A tyrosine on a surface loop, with acidic residues for neighbours, is the most distinctive feature of this site on 60S ribosomal protein L22 from Candidatus Bathyarchaeota. The starting design, an 86-residue minibinder, met it with the first two of its helices. Every structure here was predicted, and every verdict on binding was computed from those models rather than measured.

Target: MEITVDASELKDEGKEVIQGLADFMKEKTRAEVTNESNKVKVKGETITVTKKYLRVLVKKYLHKAELKEYYRVISGDEDTLKIKERKIEED

Starting binder: SYEIERLKFRLMRLRKAVALGKQDISPEQEARWRRRQVFELKKSTGDKSAKNYSMPQLVSALERYIAILEARLARLEREEAAAENQ

The two are predicted to dock like this:
Amino acid sequence: MEITVDASELKDEGKEVIQGLADFMKEKTRAEVTNESNKVKVKGETITVTKKYLRVLVKKYLHKAELKEYYRVISGDEDTLKIKERKIEED
Amino acid sequence: SYEIERLKFRLMRLRKAVALGKQDISPEQEARWRRRQVFELKKSTGDKSAKNYSMPQLVSALERYIAILEARLARLEREEAAAENQ
Repeated sequence: MEITVDASELKDEGKEVIQGLADFMKEKTRAEVTNESNKVKVKGETITVTKKYLRVLVKKYLHKAELKEYYRVISGDEDTLKIKERKIEED
Repeated sequence: SYEIERLKFRLMRLRKAVALGKQDISPEQEARWRRRQVFELKKSTGDKSAKNYSMPQLVSALERYIAILEARLARLEREEAAAENQ
């Protein structure tokens, strides 16, 4: 099972932030994790690598990185999660 | 720990914001940058007047906030080191 976390909208936060996400997910899942072109791919057993679990992990990382106020996690295409920048209301 | 780690992430983000605010950026980039910094200052410091600040005023406000957070981080790191020497 391979699930992609599309972190393209995090690129302005820095490469170290996206690599930090990849490292966090590897630590928690113990699965094969790669980070290429701002996409974090998690590959492992289907019982472990699920969208539900990975969504929780991405949310935890955003909280740890002080980014939850600026980003949220949405479902993408089949086997894809997306990190999306929240809209800030204008006055 | 966890507080120290989160504070370091926040400082990293704020320092990048200050650096970008000191550069010549396009009007569209400035507008996006301003919306985020006004939101941050209002939420994190209670500064409701930030929406009326000039770019230099926003940068100065962020620098003052960074200084406060750096002092807090330094205190927390000293307390952690002292506890480990017990």

Mutations always refer to the binder, and the residues they touch belong to the target.

## Design 1: Arg13Gln + Phe39Leu

Arg13 on helix 1 rested against that tyrosine, the target's Tyr70, while Phe39 on helix 2 covered Tyr70 and Ile88. Honestly, the double mutant looked like a big step backward in predicted binding. It could not be placed reliably on the target. Shrinking both side chains may have left Tyr70 poorly covered, though neither mutation can be blamed individually.

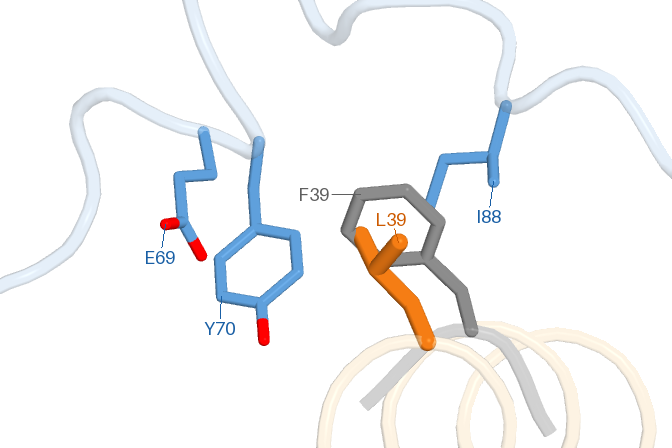
Phe39Leu beside Glu69, Tyr70 and Ile88, with the old side chain in gray, the new one in orange and the target's residues in blue. Throughout, dashed lines are the polar contacts of just the one model drawn; a bond that most other predictions lack is treated as absent in the text.

## Design 2: Glu40Phe + Ala81Glu

Glu40 on helix 2 hydrogen-bonded to Tyr70, and Ala81 on helix 3 had no consistent contact. With this pair, modelled binding came out weaker than for the starting design. No trustworthy pose emerged. Phenylalanine cannot replace that hydrogen bond, which makes it the likelier culprit.

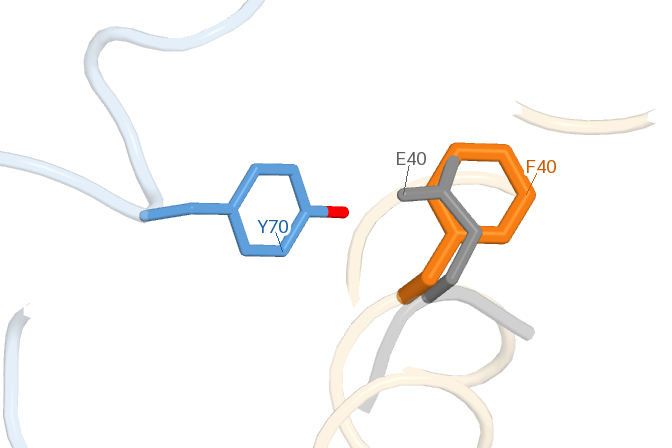
Glu40Phe next to the target's Tyr70.

## Design 3: Arg32Lys + Arg35Lys

On helix 2, Arg32 formed salt bridges with Asp12 and Glu85, and Arg35 leaned on Glu90. The two lysines were expected to strengthen the complex, and this became the current lead. Lys32 kept Glu85 but let go of Asp12, while Lys35 added a salt bridge to Glu90. That new pairing may explain the gain, but the mutations arrived together.

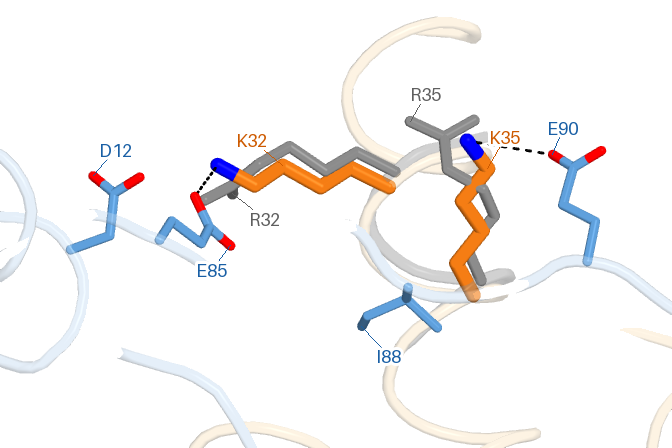
Arg32Lys + Arg35Lys among the target's Asp12, Glu85, Ile88 and Glu90.

## Design 4: Tyr2Trp + Phe9Val

Tyr2 on helix 1 hydrogen-bonded to His63 and lay against His63 and Lys64, while Phe9 sat on Lys64 and Ala65. Predicted affinity worsened relative to the current lead. Trp2 found no lasting partner, and Val9 touched Ala65 and Glu66. Binder Arg6 lost Lys64 and Met12 lost Glu16, although Lys32 reached Asp12. Helix 1 seemed less snugly seated, perhaps because valine covers much less surface than a ring.

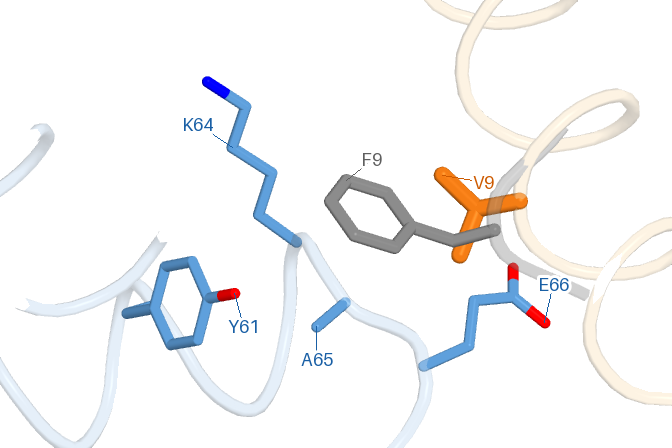
Phe9Val facing the target's Tyr61, Lys64, Ala65 and Glu66.

## Design 5: Tyr2Asp + Lys43Met

Tyr2 again gave up its place on His63 and Lys64, this time along with Lys43, which lay against Glu69 and formed a salt bridge with it from helix 2. Honestly, this one looked like a wash in the predictions, and it was not kept. Asp2 made no stable contact, and Met43 stayed on Glu69 without the charge. Binder Lys51 gained a salt bridge to Asp91, while Arg36 lost its links to Tyr71 and Glu85. Gains and losses may have cancelled.

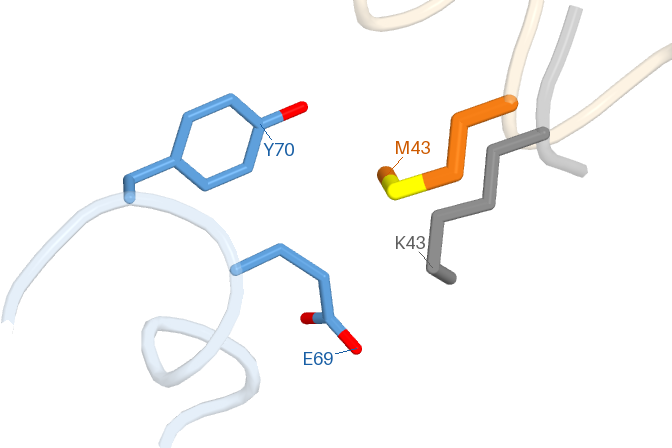
Lys43Met beside the target's Glu69 and Tyr70.

## Design 6: Glu5Leu + Arg6Trp

Glu5 paired with Lys64. Its helix 1 neighbour Arg6 lay along His63, Lys64 and Glu66, with a hydrogen bond to the His63 backbone and a salt bridge to Glu66. With these mutations, computed binding came out far weaker than for the current lead.

Leu5 fell out of contact, and Trp6 settled on Tyr61, Lys64 and Ala65. Binder Arg13 picked up Ala65 and Leu67, but Phe9 lost its packing and Tyr2 its hydrogen bond. The tryptophan apparently took over Phe9's spot, at the cost of well-matched charges.

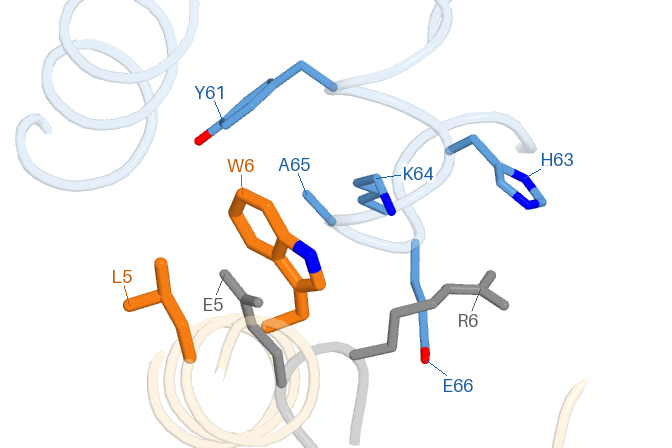
Glu5Leu + Arg6Trp against the target's Tyr61, His63, Lys64, Ala65 and Glu66.

## Design 7: Glu40Asp

This mutation shortened the acid that hydrogen-bonded to Tyr70 by one methylene. Glu40Asp was expected to weaken the complex. Asp40 still made the bond, so the contacts don't explain the drop. Glutamate's extra reach may simply allow better geometry.

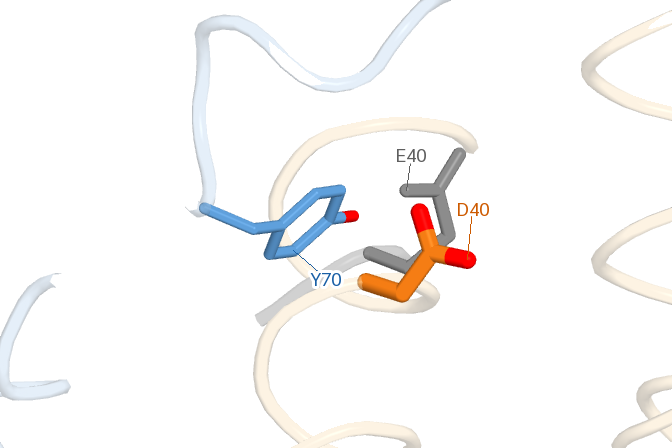
Glu40Asp with the target's Tyr70.

## Design 8: Arg10Lys

Arg10 on helix 1 lay against Glu66 and formed a salt bridge with it. Predicted affinity was roughly maintained, and the current lead stayed. Lys10 still touched Glu66 but lost the salt bridge, while binder Arg13 gained a hydrogen bond to the Glu66 backbone, possibly an even trade.

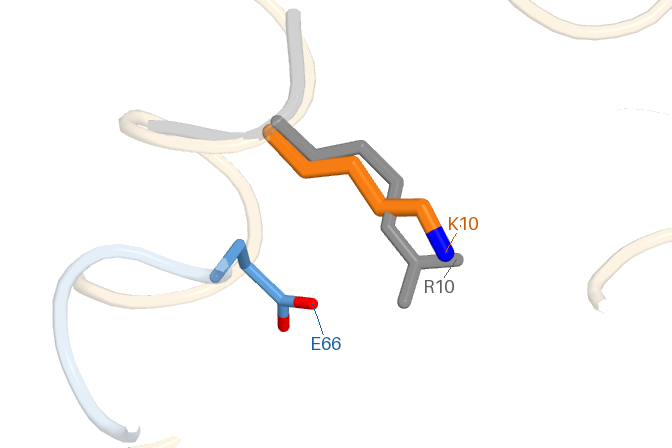
Arg10Lys next to the target's Glu66.

## Design 9: Lys32Glu

Here the charge was reversed on the lysine paired with Glu85. Honestly, the mutant looked like a major setback for predicted binding. Glu32 held on to nothing, and binder Arg36 lost its hydrogen bond to Tyr71. An acid placed near Asp12 and Glu85 was probably repelled.

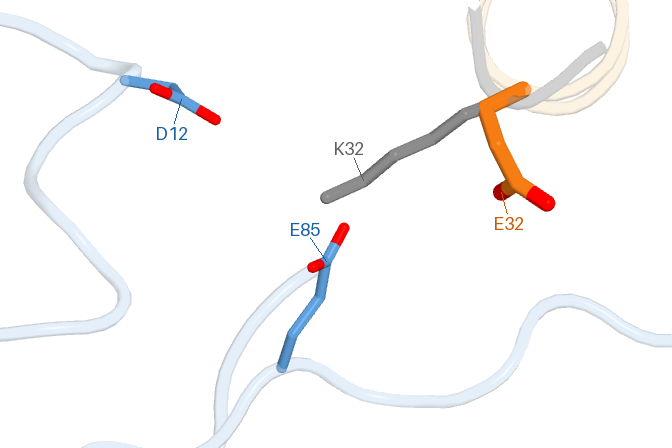
Lys32Glu near the target's Asp12 and Glu85.

## Design 10: Arg6Tyr + Glu40Gln

Arg6 spanned His63, Lys64 and Glu66, and Glu40 accepted a hydrogen bond from Tyr70. With both made neutral, modelled binding came out much weaker than for the current lead. The model gave no dependable arrangement. Either mutation could be responsible, as tyrosine cannot form the Glu66 salt bridge and an amide is a weaker acceptor than a carboxylate.

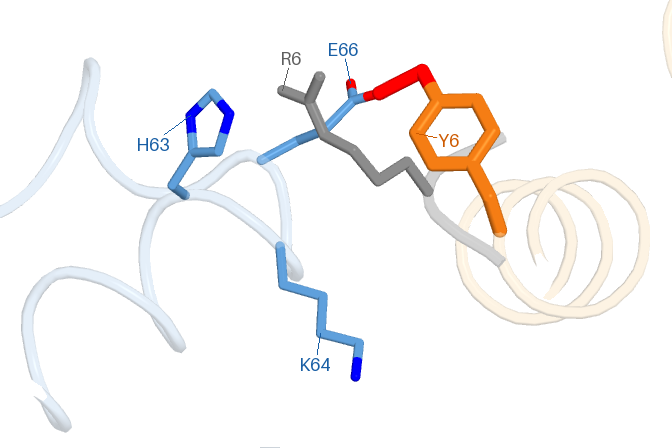
Arg6Tyr by the target's His63, Lys64 and Glu66.

## Design 11: Arg10Met + Lys16Leu

Arg10 paired with Glu66. Further along helix 1, Lys16 paired with Glu16 and hydrogen-bonded to the Glu13 backbone. These mutations were expected to weaken the complex severely, and the binder's position became uncertain. Since design 8 tolerated losing the salt bridge from position 10, I suspect Lys16Leu, or the combined loss of positive charge.

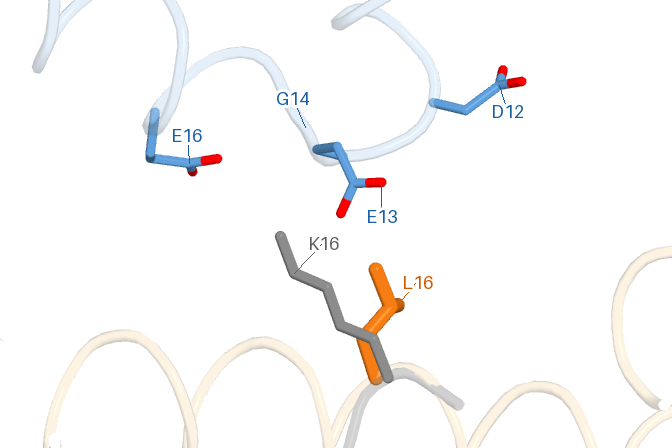
Lys16Leu near the target's Asp12, Glu13, Gly14 and Glu16.

## Design 12: Arg36Ile + Glu40Met

Arg36 on helix 2 bridged Glu13 and Glu85, rested on Tyr70 and hydrogen-bonded to Tyr71. Glu40 held Tyr70 from one turn away. Predicted affinity worsened sharply. Ile36 reached only Ile88, and Met40 hardly grazed Tyr70. Binder Arg13 moved onto Glu13 and Tyr70, and Lys35 found the Ile88 backbone, but this apparently could not replace the lost polar network.

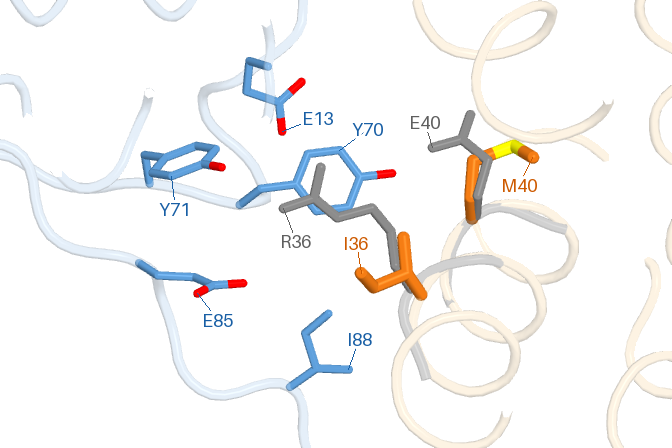
Arg36Ile + Glu40Met among the target's Glu13, Tyr70, Tyr71, Glu85 and Ile88.

## Design 13: Lys32Tyr

The lysine paired with Glu85 became a neutral aromatic. Honestly, it looked like a step backward in the model. Tyr32 hydrogen-bonded to Glu85, but binder Arg36 lost both Glu85 and Tyr71. The decline was milder than with glutamate, consistent with a preference here for positive over neutral, and neutral over negative.

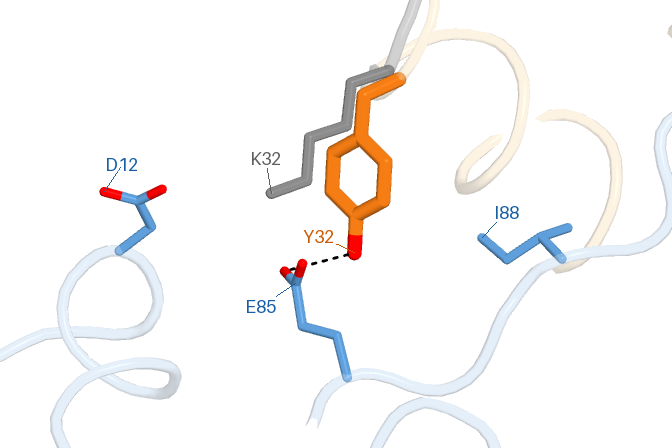
Lys32Tyr beside the target's Asp12, Glu85 and Ile88.

## Design 14: Arg10Lys + Lys43Met

Two previously tried mutations were combined, replacing the salt-bridge partners of Glu66 and Glu69. With this pair, predicted binding came out stronger, and it became the current lead. Lys10 stayed against Glu66, and Met43 lay across Glu69 and Tyr70. Binder Arg13 gained the Glu66 backbone and Tyr70, while Arg36 lost Tyr71.

Arg10Lys alone had been neutral, so Met43 seems to have helped in this background, perhaps through nonpolar contact with the tyrosine ring.

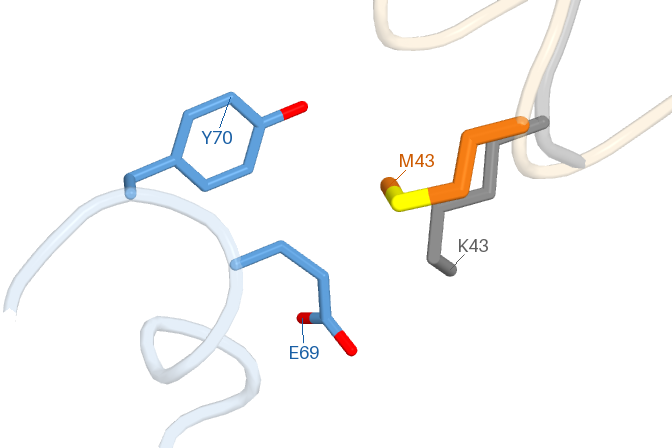
Lys43Met alongside the target's Glu69 and Tyr70.

## Design 15: Arg13His

In the current lead, Arg13 hydrogen-bonded to the Glu66 backbone and rested on Tyr70. Arg13His was expected to strengthen the complex greatly, and it took over as the current lead. His13 bonded to the Ala65 backbone and nestled against Leu67. Binder Phe9 gained Glu66 and Lys10 formed a salt bridge with it, although Met43 left Tyr70. A compact ring that both packs and donates a hydrogen bond probably let helix 1 seat better.

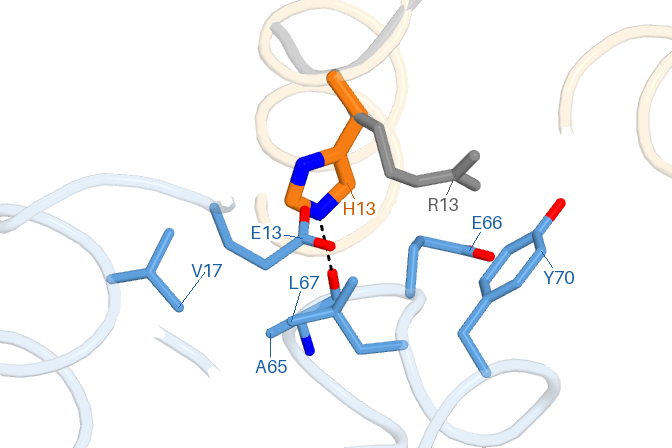
Arg13His among the target's Glu13, Val17, Ala65, Glu66, Leu67 and Tyr70.

## Design 16: Lys10Arg + Lys32Arg

Lys10 and Lys32, paired with Glu66 and Glu85 respectively, went back to their original arginines. Predicted affinity worsened dramatically, so the lysines stayed. No reliable pose remained to explain it. Charge was unchanged and the starting design had accommodated both arginines, so their effect may depend on the surrounding mutations.

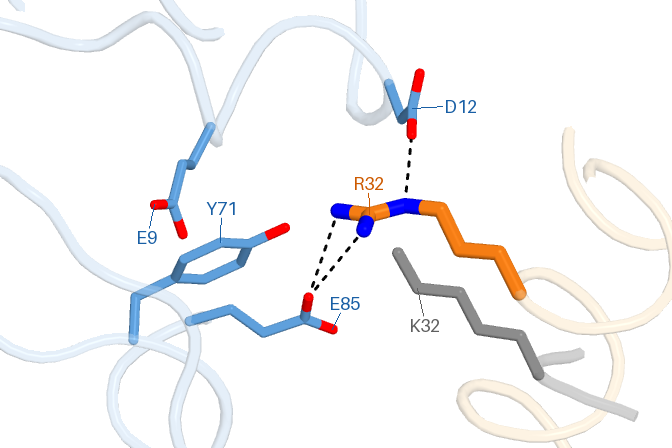
Lys32Arg near the target's Glu9, Asp12, Tyr71 and Glu85.

## The overall best design

Design 15 came out on top, carrying Arg10Lys + Arg13His + Arg32Lys + Arg35Lys + Lys43Met. Its interface was modelled with confidence, and its predicted binding was far better than at the start.

Final binder: SYEIERLKFKLMHLRKAVALGKQDISPEQEAKWRKRQVFELKMSTGDKSAKNYSMPQLVSALERYIAILEARLARLEREEAAAENQ

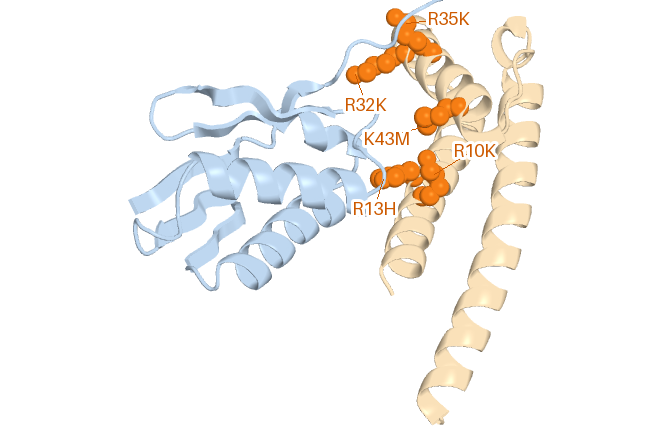
The final complex, with the target in pale blue, the binder in pale orange and the side chains that differ from the start as orange spheres.

## What this target wants

The predictions favored positive side chains facing the target's acids: binder Arg6 and Lys10 at Glu66, Lys16 at Glu16, Lys32 at Glu85, Lys35 at Glu90 and Arg36 at Glu13. Binder Glu5 supplied the opposite match for Lys64. The charge at position 32 was the best supported, since most others changed only in pairs.

Between those charges, the models favored histidine at 13 against Ala65 and Leu67, Phe9 over the neighbouring target helix, and Phe39 on Tyr70 and Ile88. Tyr70 also preferred a full-length glutamate at 40. Methionine suited position 43 alongside Lys10, and Tyr2 appeared replaceable in at least one combination.

The predictions argued against an acid at 32, shortening Glu40, or restoring arginine at 10 and 32 together. Designs that shrank either phenylalanine, or put hydrophobic or aromatic residues at 6, 16, 36 or 40, also fared worse, though each carried a second mutation.